# An antibody Fv against a SpoIIAA-like protein

A tryptophan in a loop near the N-terminus marks one edge of the site studied on this SpoIIAA-like protein from Betaproteobacteria. All structures and changes in binding described here came from computation, not laboratory measurement.

Target sequence: MTHHDLSHWPLVVSVASGLSTLEDMQAFTDEWNRWLERGEPFASLRVFADADALVHPAGAAQAAKLWLHERGPAIRAQVMGMASVVPIDHYEKMRKMNVEKLFGVPADTFAQPEDALTWLQATVYTPRGLVLDQPSVLRSLAAQMKVPG

Starting Fv: VH: DVQLQESGPSLVKPSQTLSLTCSVTGDSSTDDHWSWIRKFPGNRLEYMGYVNHEGGTRYNPSLKSRISITRDTSKNQYYLDLNSVTTEDTATYYCANKGESYWGQGTLVTVSA VL: DIVLTQSPATLSVTPGNSVSLSCRASQSIRGSLHWYQQKSHESPRLLIKYASELASGIPSRFSGSGSGTDFTLSINSVETEDFGMYFCQQRFSFYRTFGGGTKLEIK

The two are predicted to dock like this:
């Protein structure tokens, strides 16, 4: 299940935990479609809270391929950058995935939220003349990670 | 089906504030941004700014602090205020939404003594 | 400021022929470019989203290409209803800007 926090716009903060279904994936792409339709640039921070969140349901790869084909032009135009935070035990494997090539936008993978936010500031925010309130994002992540499922 | 309509004065005197309303009907989402664009004589378009889904605003730097864009989501209305106008602000003013997919018909505002 | 330079300023064409309109950005805007048509006494009409995505209800004779700084709007087999102004708009920055326009007129 994934929870989205838009209170830090233009940064969307998403926290994924536990196994997901194809229905969960549809809900995720439906939210992304809504954000893309706003026509305002945004960045994505995805935090995978546990190893189960990295597991894709059967059929997910094909569904993702179709969605990226359809929405690719909008994603490449409007998504400023993407940072992923994965569990440390999976970091070395997950950092080998080329998310930047897949989505066509600046993207990288991290083991700690602090490193992801530092990268977002330097690579995504600063070139556009923006300042990211990193402490505020960290407080929201801490609060969200404590909420019972 | 989204419909947008600009309303307000067609004549404004120099140094006054130009105030326009955009009324929106049909399938409209509060998740959207709402923008104002103007067309000068001579067919030059200028993006003036927008108000987003959180009430945040982004303004064209050339308008500096003369511009204010606000919203009343309960009335589904969006407003443009442009202060201290001059004859150079004479233009057709448009509101737009859904990534500028839908536009109003435009309203000509003349700034003249 | 991101400046968009459109060329040519005026393009004369006989209906049935094909044309290409140019928009060049002063810095990379990746694919964040829309194309609009505006006929006399009408509101702007969105033609192309994000450099290459055809907007809803737009005839397939319109197409867009480009990325980075150089963008092209193509019209295959121009029809009499296509004459008017064409504008590019960048959406890379938060306050967006328009190009100066290209007038498409009958030859």
């Amino acid at each position: 299940m994934t929870h989205h926090d838009l209170s830090h716009w233009p940064l969307v903060v998403s926290v994924a935990s536990g196994l997901s279904t194809l229905e969960d994936m549809q809900a995720f792409t439906d939210e992304w479609n809504r954000w893309l339709e706003r026509g305002e640039p945004f960045a994505s921070l995805r935090v995978f809270a546990d190893a189960d969140a990295l597991v894709h349901p059967a059929g997910a790869a094909q569904a993702a391929k179709l969605w990226l084909h359809e929405r690719g032009p909008a994603i490449r135009a409007q998504v400023m950058g993407m940072a992923s935070v994965v569990p440390i035990d999976h970091y070395e494997k997950m950092r080998k995935m080329n998310v930047e090539k897949l989505f066509g936008v600046p993207a990288d993978t991290f083991a700690q939220p602090e490193d992801a936010l530092t990268w977002l500031q330097a690579t995504v925010y600063t070139p556009r003349g923006l300042v990211l309130d990193q402490p505020s994002v960290l407080r929201s992540l801490a609060a969200q990670m404590k909420v019972p499922g | 089906d989204v419909q947008l309509q600009e309303s307000g004065p067609s004549l404004v005197k120099p140094s006054q504030t130009l105030s326009l309303t955009c009324s929106v009907t049909g399938d409209s989402s509060t998740d959207d941004h709402w923008s104002w664009i103007r067309k000068f004589p001579g067919n030059r378009l200028e993006y003036m700014g927008y108000v987003n889904h959180e009430g945040g605003t982004r303004y064209n730097p050339s308008l500096k602090s003369r511009i204010s864009i606000t919203r009343d989501t309960s009335k589904n209305q969006y407003y443009l205020d442009l202060n201290s106008v001059t004859t150079e602000d004479t233009a057709t003013y448009y509101c737009a939404n859904k990534g500028e997919s839908y536009w109003g018909q435009g309203t000509l505002v003349t700034v003249s003594a | 400021d991101i400046v968009l330079t459109q060329s040519p300023a005026t393009l004369s064409v006989t209906p049935g022929n094909s044309v290409s309109l140019s928009c060049r950005a002063s810095q990379s805007i990746r694919g964040s470019l829309h194309w609009y048509q505006q006929k006399s006494h009408e509101s702007p009409r969105l033609l192309i989203k994000y450099a290459s995505e055809l907007a809803s209800g737009i005839p397939s004779r319109f197409s867009g290409s480009g990325s980075g700084t150089d963008f092209t709007l193509s019209i295959n087999s121009v029809e009499t209803e296509d004459f008017g102004m064409y504008f590019c708009q960048q959406r890379f920055s938060f306050y967006r800007t328009f190009g100066g326009g290209t007038k498409l007129e009958i030859k």

Numbering is sequential along each chain. Binder residues are labelled VH or VL, and unlabelled residues belong to the target. Initially, VH faced Trp9 and the stretch from Arg38 to Glu40, while VL covered the helix from Pro73 to Gln78 and neighbouring loops. Each variant was built from, and compared with, the best design up to that point, termed the template.

## 1. VH Gly56 to Arg and VH Gly99 to Ala

Predicted binding improved with these replacements. In CDR-H2, VH Gly56 had made no consistent contact, whereas arginine reached far enough to hydrogen-bond to the Trp9 backbone. VH position 99 exchanged a marginal contact with Glu37 for equally faint ones with Arg38 and Gly39, and VL Arg30 gained a hydrogen bond to the Arg76 backbone. The added bonds plausibly helped, although neither replacement was tested alone. This variant became the template.

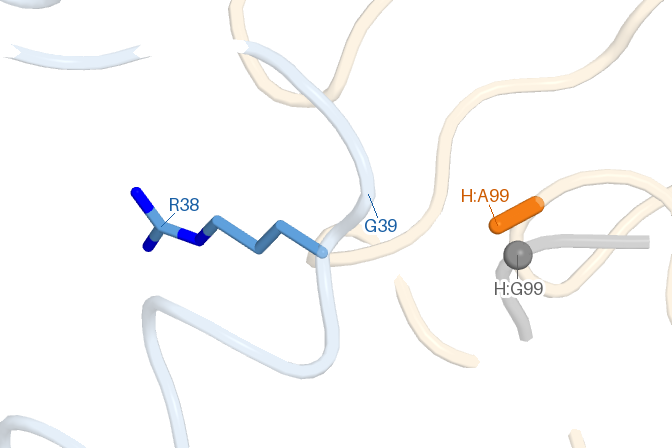
VH Gly99 to Ala beside Arg38 and Gly39, with the old side chain gray, the new one orange and target residues blue. In every panel, a dashed line is a polar contact in that particular model; only those that persist from model to model count as bonds in the text.

## 2. VH Asp31 to Gly and VL Arg30 to Ala

This variant was computed to be strongly destabilizing for binding. VH Asp31 in CDR-H1 had formed a salt bridge with Arg38, which glycine only grazed. In CDR-L1, alanine lost the hydrogen bonds that VL Arg30 had made to the Arg76 and Val79 backbones. Any relief of repulsion from nearby Arg128 apparently failed to offset these losses.

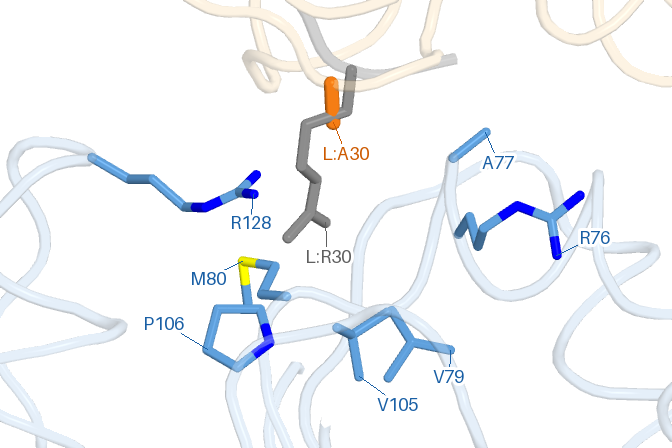
VL Arg30 to Ala near Arg76, Val79 and Arg128.

## 3. VL Ser32 to Gln and VL Tyr50 to Phe

Modelled binding deteriorated sharply relative to the template, and no reliable pose emerged. VL Ser32 had rested against Ala77 and hydrogen-bonded to its backbone. VL Tyr50 in CDR-L2 had lain across Pro73, Ala74, Ala77 and Gln78, hydrogen-bonding to the last. Glutamine may have crowded the helix, and phenylalanine lacked the bonding hydroxyl, but these effects could not be separated.

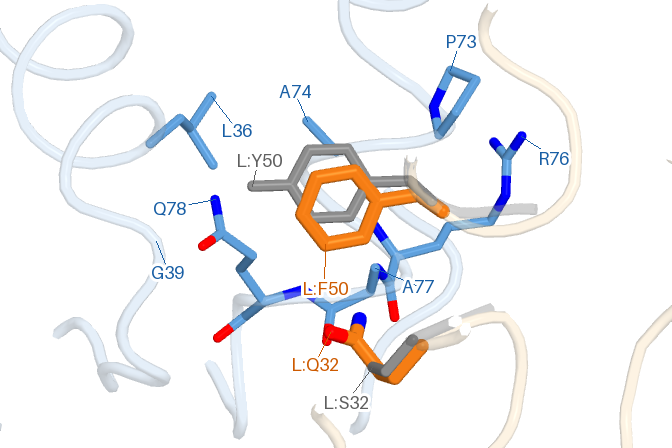
VL Tyr50 to Phe and VL Ser32 to Gln, superimposed on the template pose near Pro73, Ala74, Ala77 and Gln78.

## 4. VH Tyr50 to Ile and VL Arg91 to Gly

Much weaker binding was expected of this pair, which could not be placed confidently on the target. VH Tyr50 had packed against Glu40 and hydrogen-bonded to it, while VL Arg91 in CDR-L3 had bonded to the Gly39 backbone. Neither new side chain could donate a hydrogen bond, and glycine may also have loosened the loop.

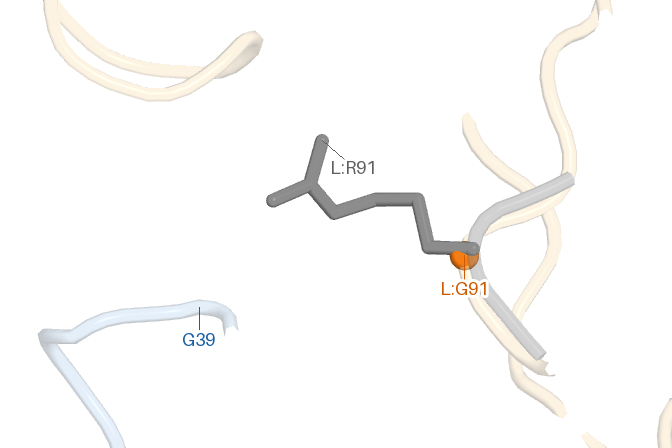
VL Arg91 to Gly, overlaid on the template pose beside Gly39.

## 5. VH Asp31 to Glu, VL Phe94 to Leu and VL Arg96 to Asn

Modelling suggested that the binder lost much of its affinity, and its position became uncertain. Previously, VH Asp31 had paired with Arg38, VL Phe94 had packed against Glu40, Pro41, Met80 and Leu130, and VL Arg96 had bonded to the Gly39 backbone. Glutamate preserved the charge, but leucine offered less nonpolar surface and asparagine less reach. Any of the three could have contributed.

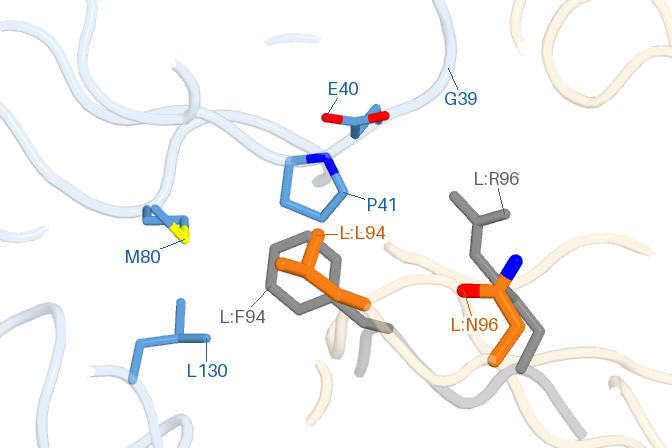
VL Phe94 to Leu and VL Arg96 to Asn near Gly39, Glu40, Pro41, Met80 and Leu130.

## 6. VL Arg30 to Met and VL Tyr50 to Ile

Predicted affinity decreased steeply, again without a dependable pose. Methionine could not reproduce the arginine's hydrogen bonds to the Arg76 and Val79 backbones, and branched isoleucine was probably a poor substitute for a flat ring lying along the Pro73 helix.

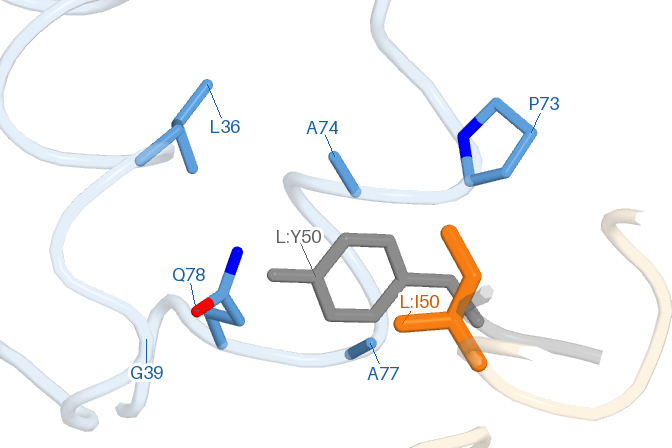
VL Tyr50 to Ile facing Pro73, Ala74, Ala77 and Gln78.

## 7. VL Ser32 to Gly and VL Ser93 to Asp

Here the computed binding improved. Glycine gave up the serine's hydrogen bond and packing at Ala77, keeping only slight contact. VL position 93, previously without a consistent partner, now brushed Pro41, and VH Asn52 gained packing against Glu40. These contacts did not clearly explain the gain, but they showed the serine's bond to be dispensable. Both replacements entered the template.

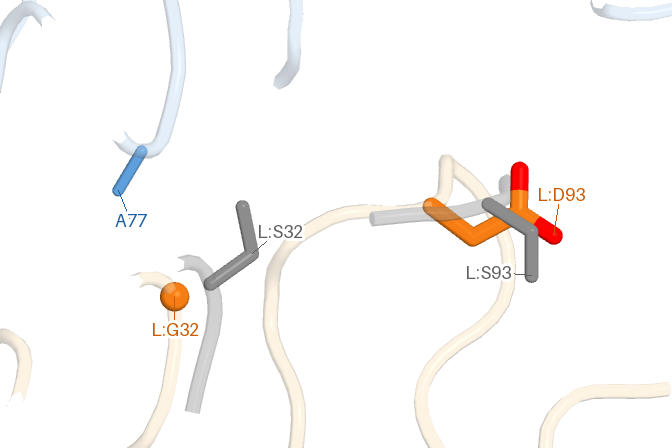
VL Ser32 to Gly and VL Ser93 to Asp, shown with Ala77.

## 8. VH Arg58 to Gln and VL Phe94 to Met

The prediction classed this variant as severely destabilizing for binding. VL Phe94 had contacted Pro10, Glu40, Pro41, Met80 and Leu130, whereas methionine retained only the prolines, suggesting that a flexible chain covered this patch poorly. VH position 58 lost its faint contact with Glu40. VH Asp31 and VH Asn52 also lost their salt bridge to Arg38 and contacts with Glu40, respectively, although VL Glu53 gained a salt bridge to Arg71.

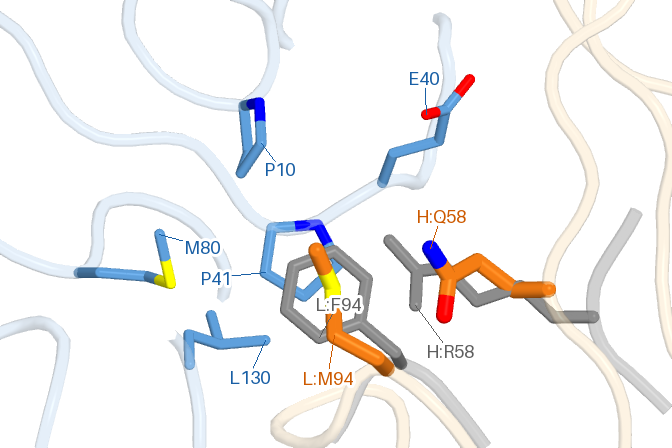
VL Phe94 to Met and VH Arg58 to Gln near Pro10, Glu40, Pro41, Met80 and Leu130.

## 9. VH Arg58 to Gln and VL Phe94 to Pro

Modelled binding fell far below that of the template, with no trustworthy pose. Proline was probably too compact to span the phenylalanine's patch and may have distorted CDR-L3. Because this variant and the preceding one both removed VH Arg58 from beside Glu40, that replacement could also have been responsible.

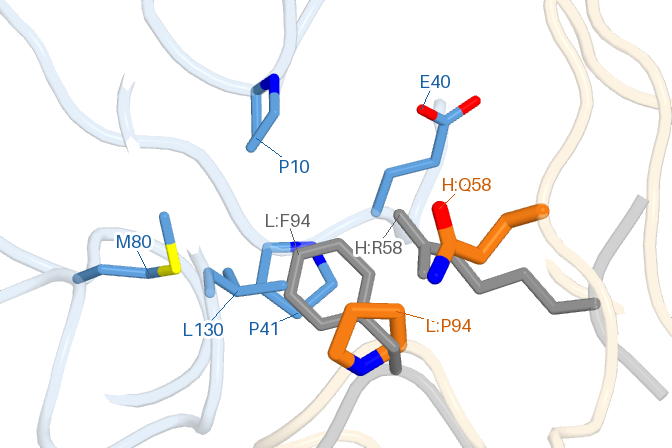
VL Phe94 to Pro and VH Arg58 to Gln near Pro10, Glu40, Pro41, Met80 and Leu130.

## 10. VH Glu54 to Asn and VL Phe92 to Asp

Weaker binding was predicted for these replacements. VH Glu54 had packed against Trp9, but the shorter asparagine only skimmed Trp9 and Leu6. VL Phe92 had packed against Arg128 and bonded to it through its own backbone. Aspartate, despite its complementary charge, formed no salt bridge there and merely grazed Pro41 and Ala77. VL Arg30 also lost its bond to Val79. New contacts from VH His33 to Arg38 and VL Glu53 to Arg71 evidently did not compensate.

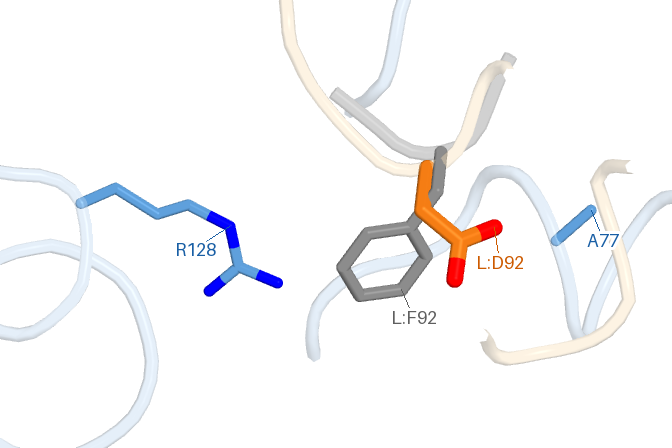
VL Phe92 to Asp near Ala77 and Arg128.

## 11. VL Gly31 to Ala, VL Glu53 to Val and VL Arg91 to Val

Modelling indicated that the binder gained affinity. VL Gly31 and VL Glu53 had made only slight contact with Ala77 and Arg71, respectively, whereas alanine and valine both packed against Pro73, whose ring suits small nonpolar partners. VL position 91 exchanged its bond to the Gly39 backbone for one between its own backbone and Gln78. Closer packing along the helix may explain the gain, and all three replacements were carried forward.

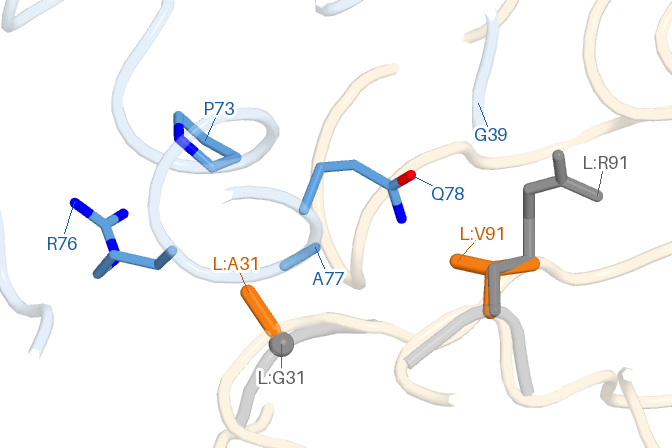
VL Arg91 to Val and VL Gly31 to Ala near Gly39, Pro73, Ala77 and Gln78.

## 12. VL Ala31 to Gly, VL Val91 to Arg and VL Phe94 to Leu

Computed affinity decreased greatly. The two reversions removed the packing of VL Ala31 on Pro73 and traded the Gln78 bond back for the Gly39 bond. Leucine kept Pro41 and Leu130 but lost Pro10, Glu40 and Met80. This suggested that it underfilled the patch, although its cost could not be separated from that of the reversions.

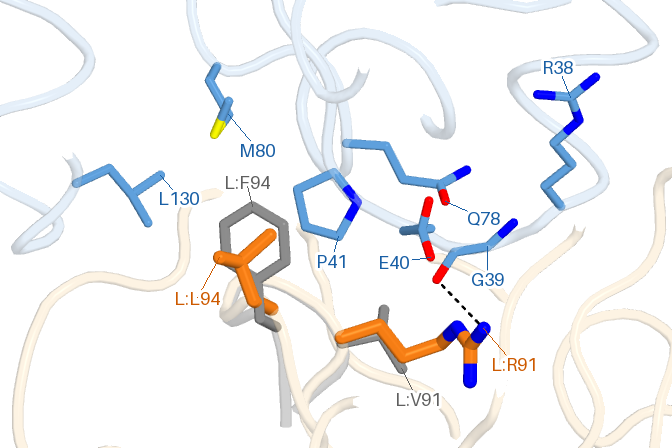
VL Phe94 to Leu and VL Val91 to Arg near Gly39, Pro41, Gln78, Met80 and Leu130.

## 13. VH Lys98 to Val and VL Arg96 to Lys

Predicted binding held about steady. VH position 98 in CDR-H3 made no consistent contact with either side chain. Lysine preserved the VL Arg96 bond to the Gly39 backbone, as befits another long, positively charged donor. VH His33 shifted its packing from Gly39 to Arg38, and VH Asp31 lost a backbone bond to Arg38. The template was retained.

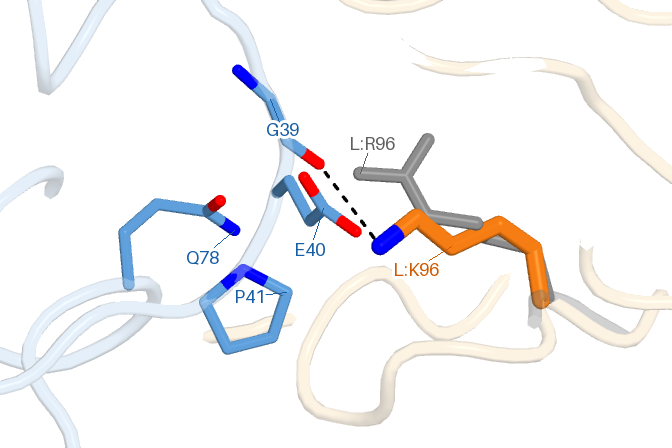
VL Arg96 to Lys near Gly39, Glu40, Pro41 and Gln78.

## 14. VH His53 to Tyr and VL Phe94 to Trp

This variant was modelled as highly destabilizing for binding. Tyrosine kept the histidine's packing and hydrogen bond at Arg38 but lost Trp9. VH Glu54 also lost Trp9, and VH Asp31 lost its backbone bond to Arg38. Tryptophan retained the phenylalanine's contacts except Glu40. Either larger ring may have displaced the binder from the Trp9 edge.

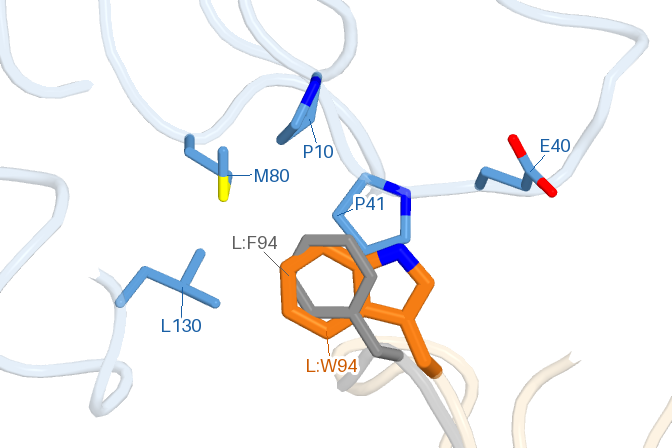
VL Phe94 to Trp against Pro10, Glu40, Pro41, Met80 and Leu130.

## What the predictions favor

Variant 11 was the best design, with a confidently modelled interface and far better predicted binding than the starting Fv. It carried the replacements VH Arg56 and Ala99 and VL Ala31, Gly32, Val53, Val91 and Asp93.

Final Fv: VH: DVQLQESGPSLVKPSQTLSLTCSVTGDSSTDDHWSWIRKFPGNRLEYMGYVNHEGRTRYNPSLKSRISITRDTSKNQYYLDLNSVTTEDTATYYCANKAESYWGQGTLVTVSA VL: DIVLTQSPATLSVTPGNSVSLSCRASQSIRAGLHWYQQKSHESPRLLIKYASVLASGIPSRFSGSGSGTDFTLSINSVETEDFGMYFCQQVFDFYRTFGGGTKLEIK

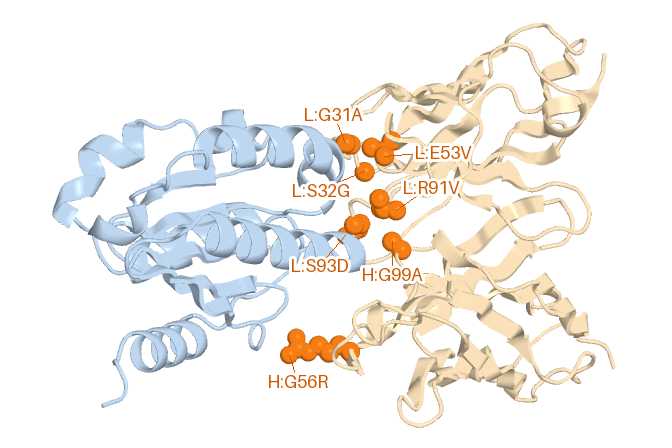
The final complex, with the target pale blue, the binder pale orange and side chains differing from the start as orange spheres.

Because replacements were always combined, individual preferences remain inferences. In VH, the predictions favored Asp31 opposite Arg34 and Arg38, hydrogen-bonding Tyr50 and Asn52 at Glu40, and His53, Glu54 and Arg56 around Trp9.

Along the Pro73 helix, they favored aromatic VL Tyr50, small nonpolar VL Ala31, Val53 and Val91, and minimal bulk at VL position 32. Target backbone was best met by long donors: VL Arg30 at Arg76 and Val79, and arginine or lysine at VL position 96 for Gly39. Phenylalanine suited VL position 92 against Arg128, and VL position 94 on the patch formed by Pro10, Pro41, Met80 and Leu130.

The predictions argued against removing those donors, thinning the contact with Trp9, or replacing the interface aromatics. In particular, every variant that altered VL Phe94, whether to a smaller or a larger residue, was predicted to bind far worse.